Researcher: The target is a 2Fe-2S ferredoxin-type domain-containing protein from Pseudomonadota: MAKINYRLADGTDQVVDVPQGWSLMEGAVKNGLRGILADCGGACSCATCQVVIPDDWLARLSPASEEEEAMMEFAAEPQSGSRLSCQIPVTDAMDGMVVQLPKTQLI

The starting antibody Fv is: VH: QVQLQQPGAELVKPGASVKLSCKASGYKFDFYKMHWVKQRPGHGLEWIGEIFPALGDTNYNEKIQKKATLTADKSSSTAFMQLSSLTSEDSAVYYCARLDPFPTLDVWGAGTTVTVSS VL: DILLTQSPAILSVSPGERVSFSCRASQSVKKMLHWYQQRTNGSPRLLIKYRKILNSGIPSRFSGSGSGTDFTLSINSVESEDIANYYCQQFFSFPITFGSGTKLEIK

What is the site like?

Modeller: It is largely helical, with acidic residues such as Glu26, Glu67 and Glu73 beside hydrophobic ones such as Val29, Met71 and Phe74. Loops contribute Trp22, Leu37 and Cys44. Residues marked VH or VL are the antibody's, numbered sequentially along each chain; unmarked ones are the target's. All structures and binding outcomes here are computed, not measured.

Researcher: Take VH Phe102Lys/VL Phe94Met. VH Phe102 rests against Glu67 and Gln87, VL Phe94 against Ala43 and Cys44. Is predicted binding stronger or weaker?

Modeller: Neither; about equal, so the starting design remains the baseline. The lysine still touches Glu67 and hydrogen-bonds to Gln87, while the methionine keeps Cys44. Apparently neither ring is essential.

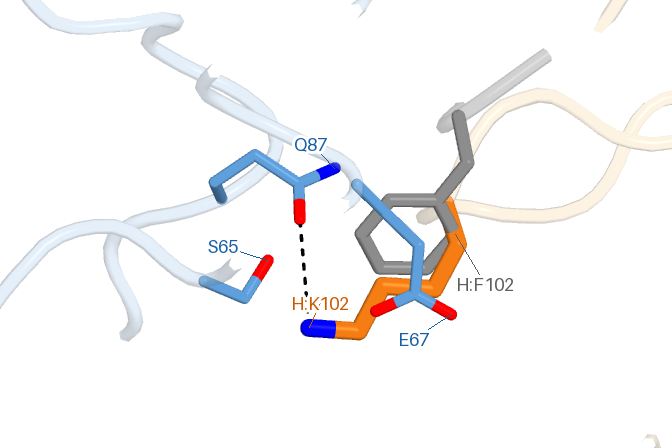
VH Phe102Lys near Glu67 and Gln87, with the old binder overlaid on the new pose, old side chain gray, new orange and target blue. Each close-up shows one of several predicted models, with close polar atoms joined by dashes; the description keeps to bonds found in a majority of the models.

Researcher: In VH Lys28Arg/Tyr32Glu, the original lysine lies on Trp22 and salt-bridges Glu26, which the tyrosine grazes. Should I worry about binding?

Modeller: Yes, it is predicted to worsen, and no reliable pose emerges. The new glutamate may repel Glu26, though the two replacements aren't separated.

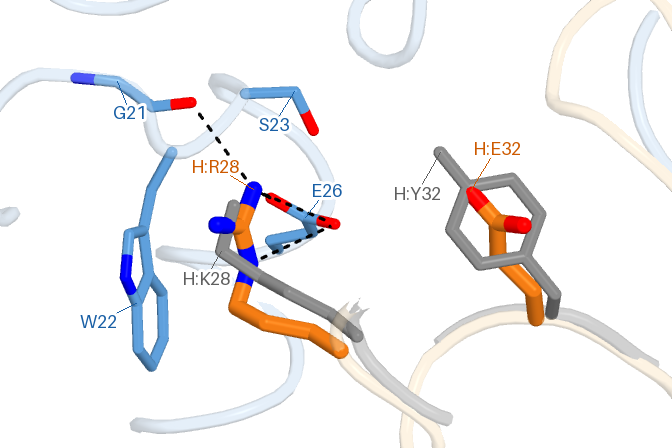
VH Lys28Arg/Tyr32Glu beside Trp22 and Glu26.

Researcher: VH Phe31 contacts Trp22, Glu26, Val29 and Lys30. Does VH Phe31Asp make the binder less effective?

Modeller: Yes, far less in the prediction, with no dependable pose. Aspartate probably cannot cover that largely nonpolar surface, and it brings negative charge near Glu26.

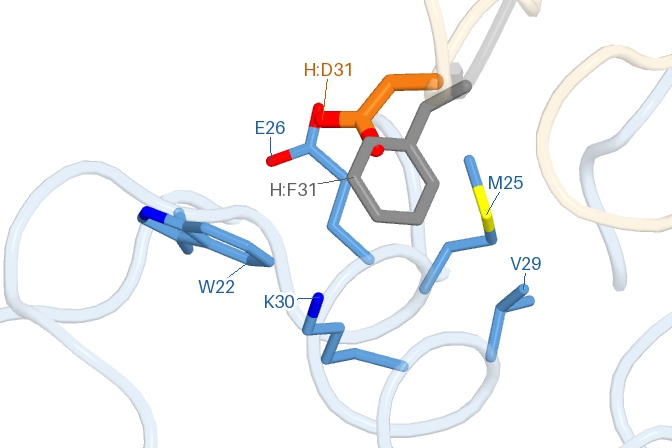
VH Phe31Asp overlaid on the earlier pose, near Trp22, Glu26, Val29 and Lys30.

Researcher: VH Phe31Arg/Phe102Tyr changes that same ring and the one against Glu67 and Gln87. Stronger or weaker?

Modeller: Much weaker, as modelled, and the pose is uncertain. The tyrosine may contribute, but with both charges faring badly at VH 31, I infer that the position needs hydrophobic packing.

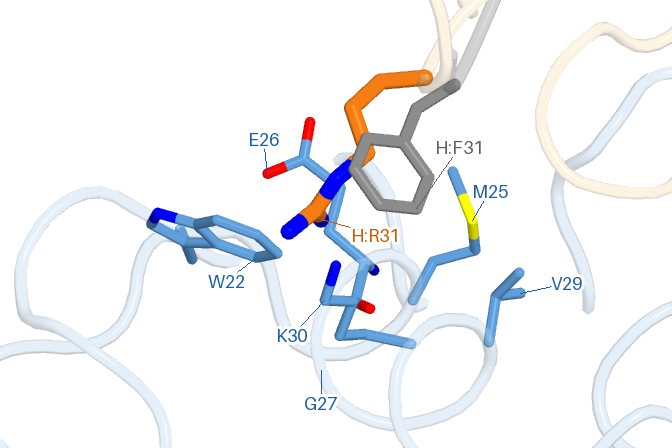
VH Phe31Arg overlaid on the earlier pose, near Trp22, Glu26 and Val29.

Researcher: With VH Leu99Phe/VL Tyr50Arg, the leucine has no consistent target contact, and the tyrosine sits on Ala70, Met71 and Phe74. Might this wreck binding?

Modeller: Yes, predicted binding falls sharply, without a trustworthy pose. Arginine may suit that hydrophobic patch poorly, or the bulkier phenylalanine may distort CDR-H3.

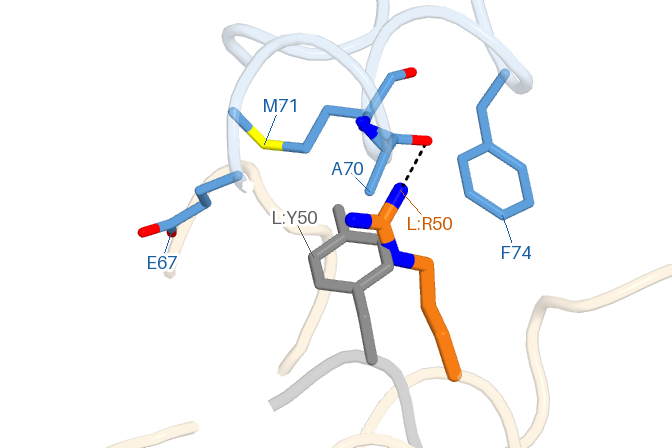
VL Tyr50Arg facing Ala70, Met71 and Phe74.

Researcher: VH Leu55 touches Arg34, VH Asn59 makes no lasting contact, and VH Pro101 meets Cys86. Is VH Leu55Tyr/Asn59Tyr/Pro101Asn less effective?

Modeller: No, it is predicted to be more effective and becomes the baseline. VH Tyr55 spreads over Val29, Arg34 and Leu37 and hydrogen-bonds to the Val29 backbone. VH Tyr59 still lacks a regular partner, and VH Asn101 keeps Cys86. Elsewhere, VH Tyr32 hydrogen-bonds to Glu26, and the VL Phe92 backbone to that of Cys44. VH Tyr55 is a plausible cause, combining a broad ring with a polar tip, but it isn't tested alone.

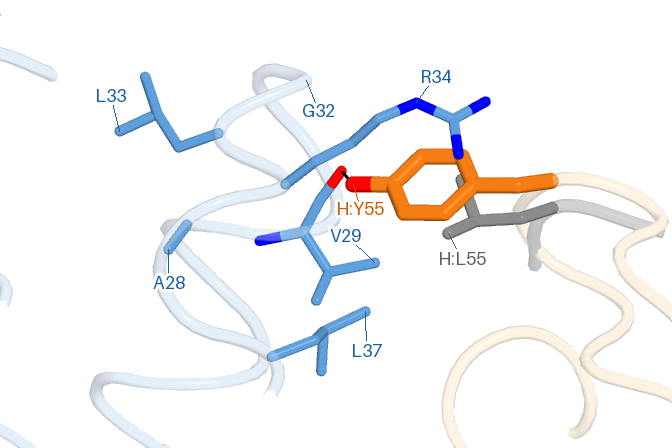
VH Leu55Tyr among Val29, Arg34 and Leu37.

Researcher: VH Tyr55Arg/Asp57Ser replaces that tyrosine and an aspartate that salt-bridges Arg34. Which way does binding go?

Modeller: Far weaker in the prediction, with no convincing pose. Removing the acid and adding a positive charge probably turns attraction to Arg34 into repulsion, besides sacrificing the ring's packing.

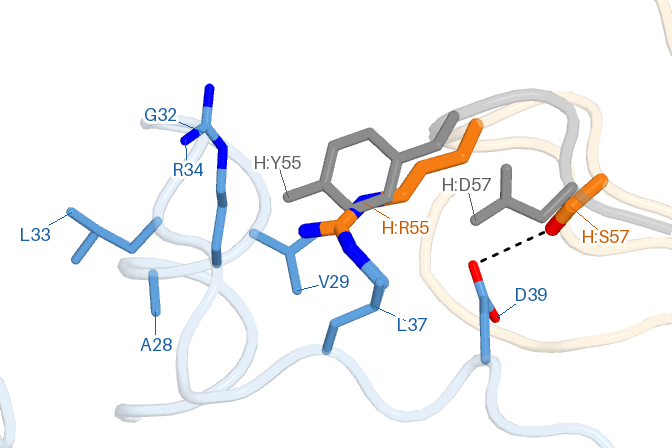
VH Tyr55Arg/Asp57Ser near Val29, Arg34 and Leu37.

Researcher: Consider VH Phe52Ile/Phe102Ser/VL Phe94Thr. In order, these rings contact Val29 and Leu37, lie against Glu67 and Gln87, and brush Gly42. Any cause for concern?

Modeller: Yes, computed binding is much worse, and the placement is unreliable. Shrinking three side chains probably leaves too little packing, though I can't apportion the loss.

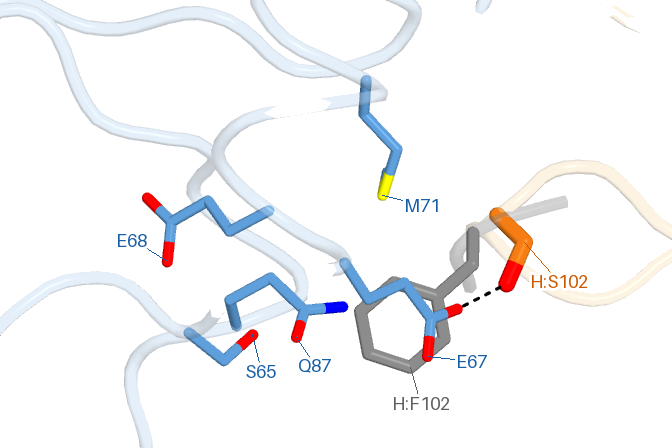
VH Phe102Ser near Glu67, Glu68 and Gln87.

Researcher: Does VL Phe94Ser alone, removing the ring that brushes Gly42, reduce effectiveness?

Modeller: No, predicted binding is about the same, and the baseline stays. Serine hydrogen-bonds to the Gly41 backbone. Asp39 gains a salt bridge with VH Lys33 but also sits near the like-charged VH Glu50, and the backbone bond to Cys44 disappears. These shifts may cancel out.

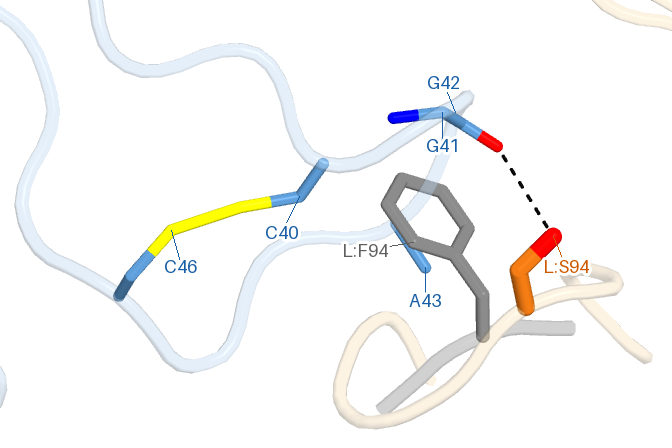
VL Phe94Ser beside Gly41 and Gly42.

Researcher: VH Phe102Leu swaps out the ring against Glu67 and Gln87. Stronger or weaker?

Modeller: Stronger, by prediction, and this is the new baseline. Leucine keeps both contacts and adds Glu68, while VL Phe94 settles onto Gly42. The gain comes despite losing the hydrogen bonds from VH Tyr32 and VL Phe92. A compact, branched side chain probably fits these residues' carbon stems better than a flat ring.

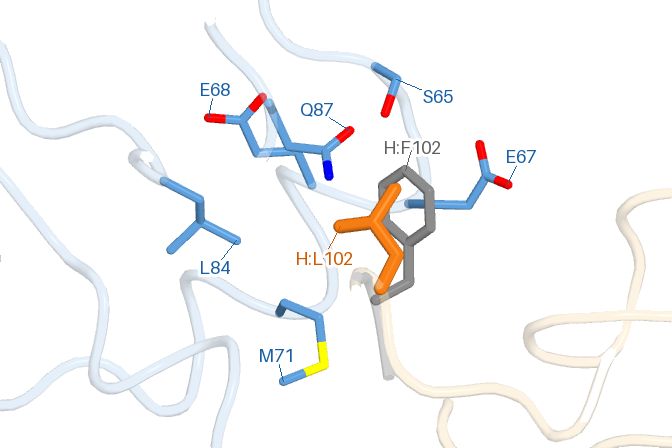
VH Phe102Leu among Glu67, Glu68 and Gln87.

Researcher: For VH Lys28Pro/VL Phe92Ile, the lysine has its Trp22 contact and Glu26 salt bridge, and the phenylalanine leans on Phe74. Should I expect trouble?

Modeller: Yes, binding is predicted to weaken. Isoleucine retains Phe74, but proline only skims Glu26. Losing the salt bridge and the Trp22 packing is the likelier cause.

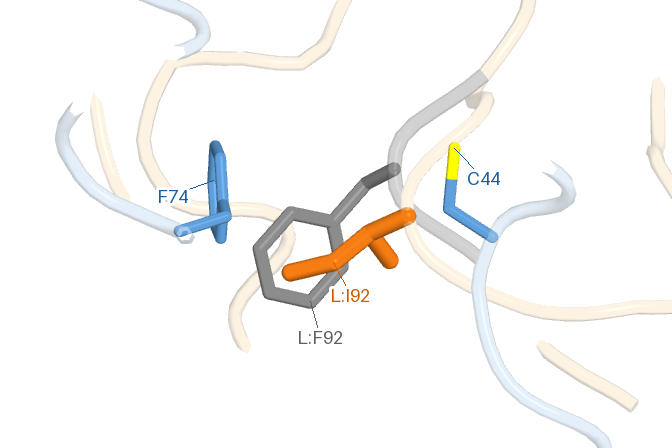
VL Phe92Ile near Cys44 and Phe74.

Researcher: VH Asp57 pairs with Arg34, and VL Phe91 touches Ala43. Does VH Asp57Glu/VL Phe91Arg make a less effective binder?

Modeller: Yes, according to the prediction. Glutamate preserves the salt bridge, and arginine lies against Cys44. Some contacts appear elsewhere, but VH Leu102 loses Glu68 and Gln87, and VL Tyr50 loses Glu67. The mutant may sit differently, to the cost of that helical patch.

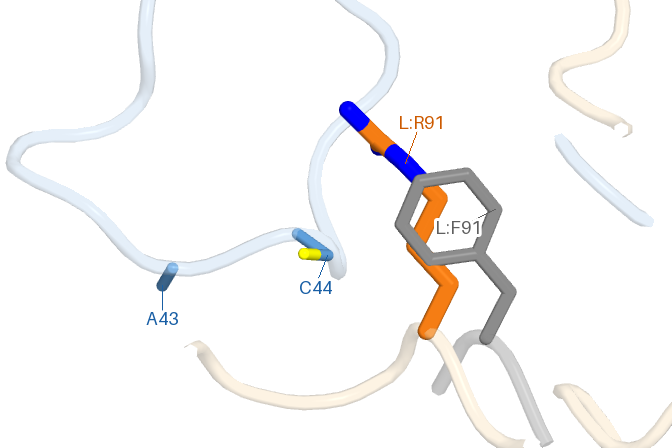
VL Phe91Arg beside Ala43 and Cys44.

Researcher: In VH Phe52Met/VL Phe91Tyr/Phe94Tyr, the old rings contact Val29 and Leu37, then Ala43, then Gly42 and Ala43. Is the mutant stronger or weaker?

Modeller: Weaker, as computed. Methionine scarcely reaches Val29 and Leu37, VL Tyr91 grazes Cys44 and Cys46, and VL Tyr94 rests on Cys40 and Gly42. Looser packing at VH 52 and VL 91 could explain it.

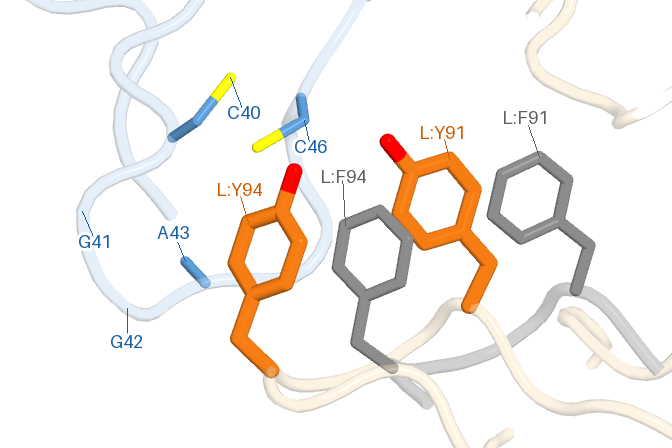
VL Phe91Tyr/Phe94Tyr along the loop containing Cys40, Gly42 and Cys46.

Researcher: VH Pro103 touches Met71, VL Lys52 salt-bridges Glu66, and VL Ser93 skims Ala43. Could VH Pro103Tyr/VL Lys52Arg/Ser93Glu spoil binding?

Modeller: No, predicted binding looks about unchanged, so the baseline holds. Tyrosine keeps Met71 and adds Thr48, arginine maintains the salt bridge, and glutamate brushes Cys44 and Ser45. VL Phe94 loses Gly42 and Ala43, perhaps offsetting the added contact.

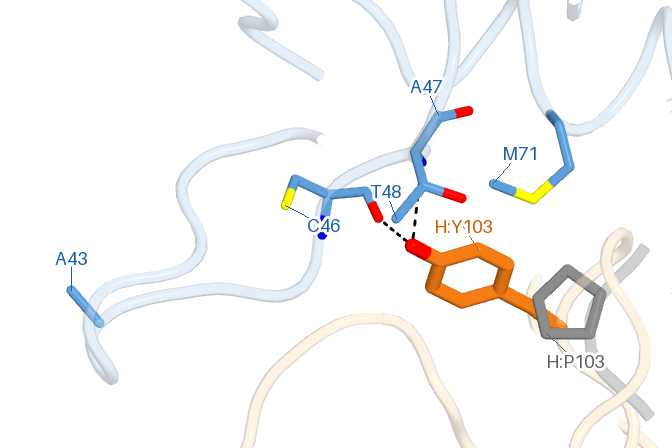
VH Pro103Tyr near Thr48 and Met71.

Researcher: VH Lys28Arg/VL Phe92Ala changes the lysine at Trp22 and Glu26 and the ring on Phe74. Is it less effective?

Modeller: No, it is modelled as more effective and becomes the baseline. Arginine keeps the packing and salt bridge and adds a hydrogen bond to the Gly21 backbone. Alanine lightly touches Cys44, Ser45 and Phe74, and VL Phe94 gains Cys44. Arginine's extra bonding or the room alanine frees could be responsible. The result also suggests that VH Tyr32Glu was the liability in the earlier pairing with this arginine.

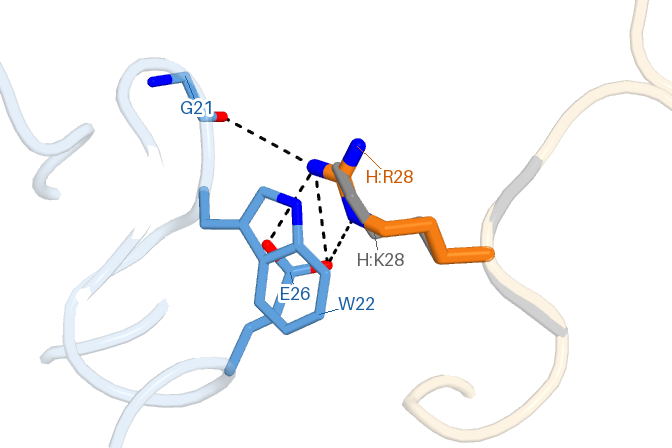
VH Lys28Arg beside Gly21, Trp22 and Glu26.

Researcher: Which design is best overall?

Modeller: That one, carrying VH Lys28Arg/Leu55Tyr/Asn59Tyr/Pro101Asn/Phe102Leu/VL Phe92Ala. It is predicted to bind far better than the start, with moderate confidence in the interface.

Its sequence is: VH: QVQLQQPGAELVKPGASVKLSCKASGYRFDFYKMHWVKQRPGHGLEWIGEIFPAYGDTYYNEKIQKKATLTADKSSSTAFMQLSSLTSEDSAVYYCARLDNLPTLDVWGAGTTVTVSS VL: DILLTQSPAILSVSPGERVSFSCRASQSVKKMLHWYQQRTNGSPRLLIKYRKILNSGIPSRFSGSGSGTDFTLSINSVESEDIANYYCQQFASFPITFGSGTKLEIK

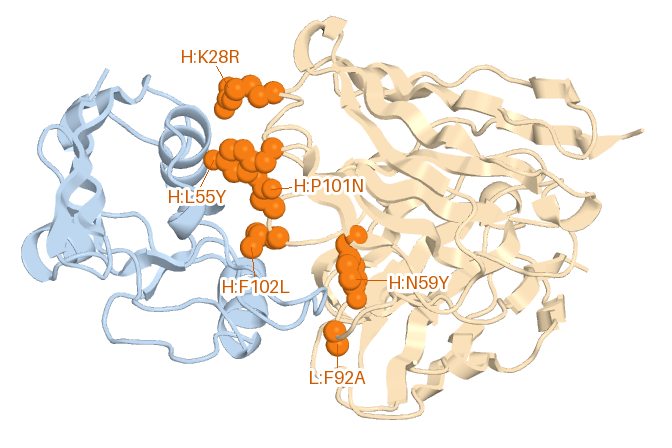
The final complex, with target pale blue, binder pale orange and side chains that differ from the start as orange spheres.

Researcher: What does this target want from a binder?

Modeller: The predictions favor hydrophobic packing bordered by complementary charges. The clearest preferences, each from a single replacement, are phenylalanine over aspartate at VH 31, against Trp22 and Val29, and leucine over phenylalanine at VH 102, against Glu67, Glu68 and Gln87. Combined replacements support aromatic rings at VH 52 and VH 55 over Val29 and Leu37, tyrosine at VL 50 by Ala70, and phenylalanine at VL 91 by Cys44.

Around these, the favored design places a long basic side chain at VH 28 for Glu26, an acid at VH 57 for Arg34, and lysines at VL 31, 49 and 52 for Glu73, Glu67 and Glu66. VL 94 appears tolerant, and VL 92 can be small. The predictions argue against putting charges on the hydrophobic patches, acids near Glu26 or bases near Arg34, and against shrinking several packing residues together.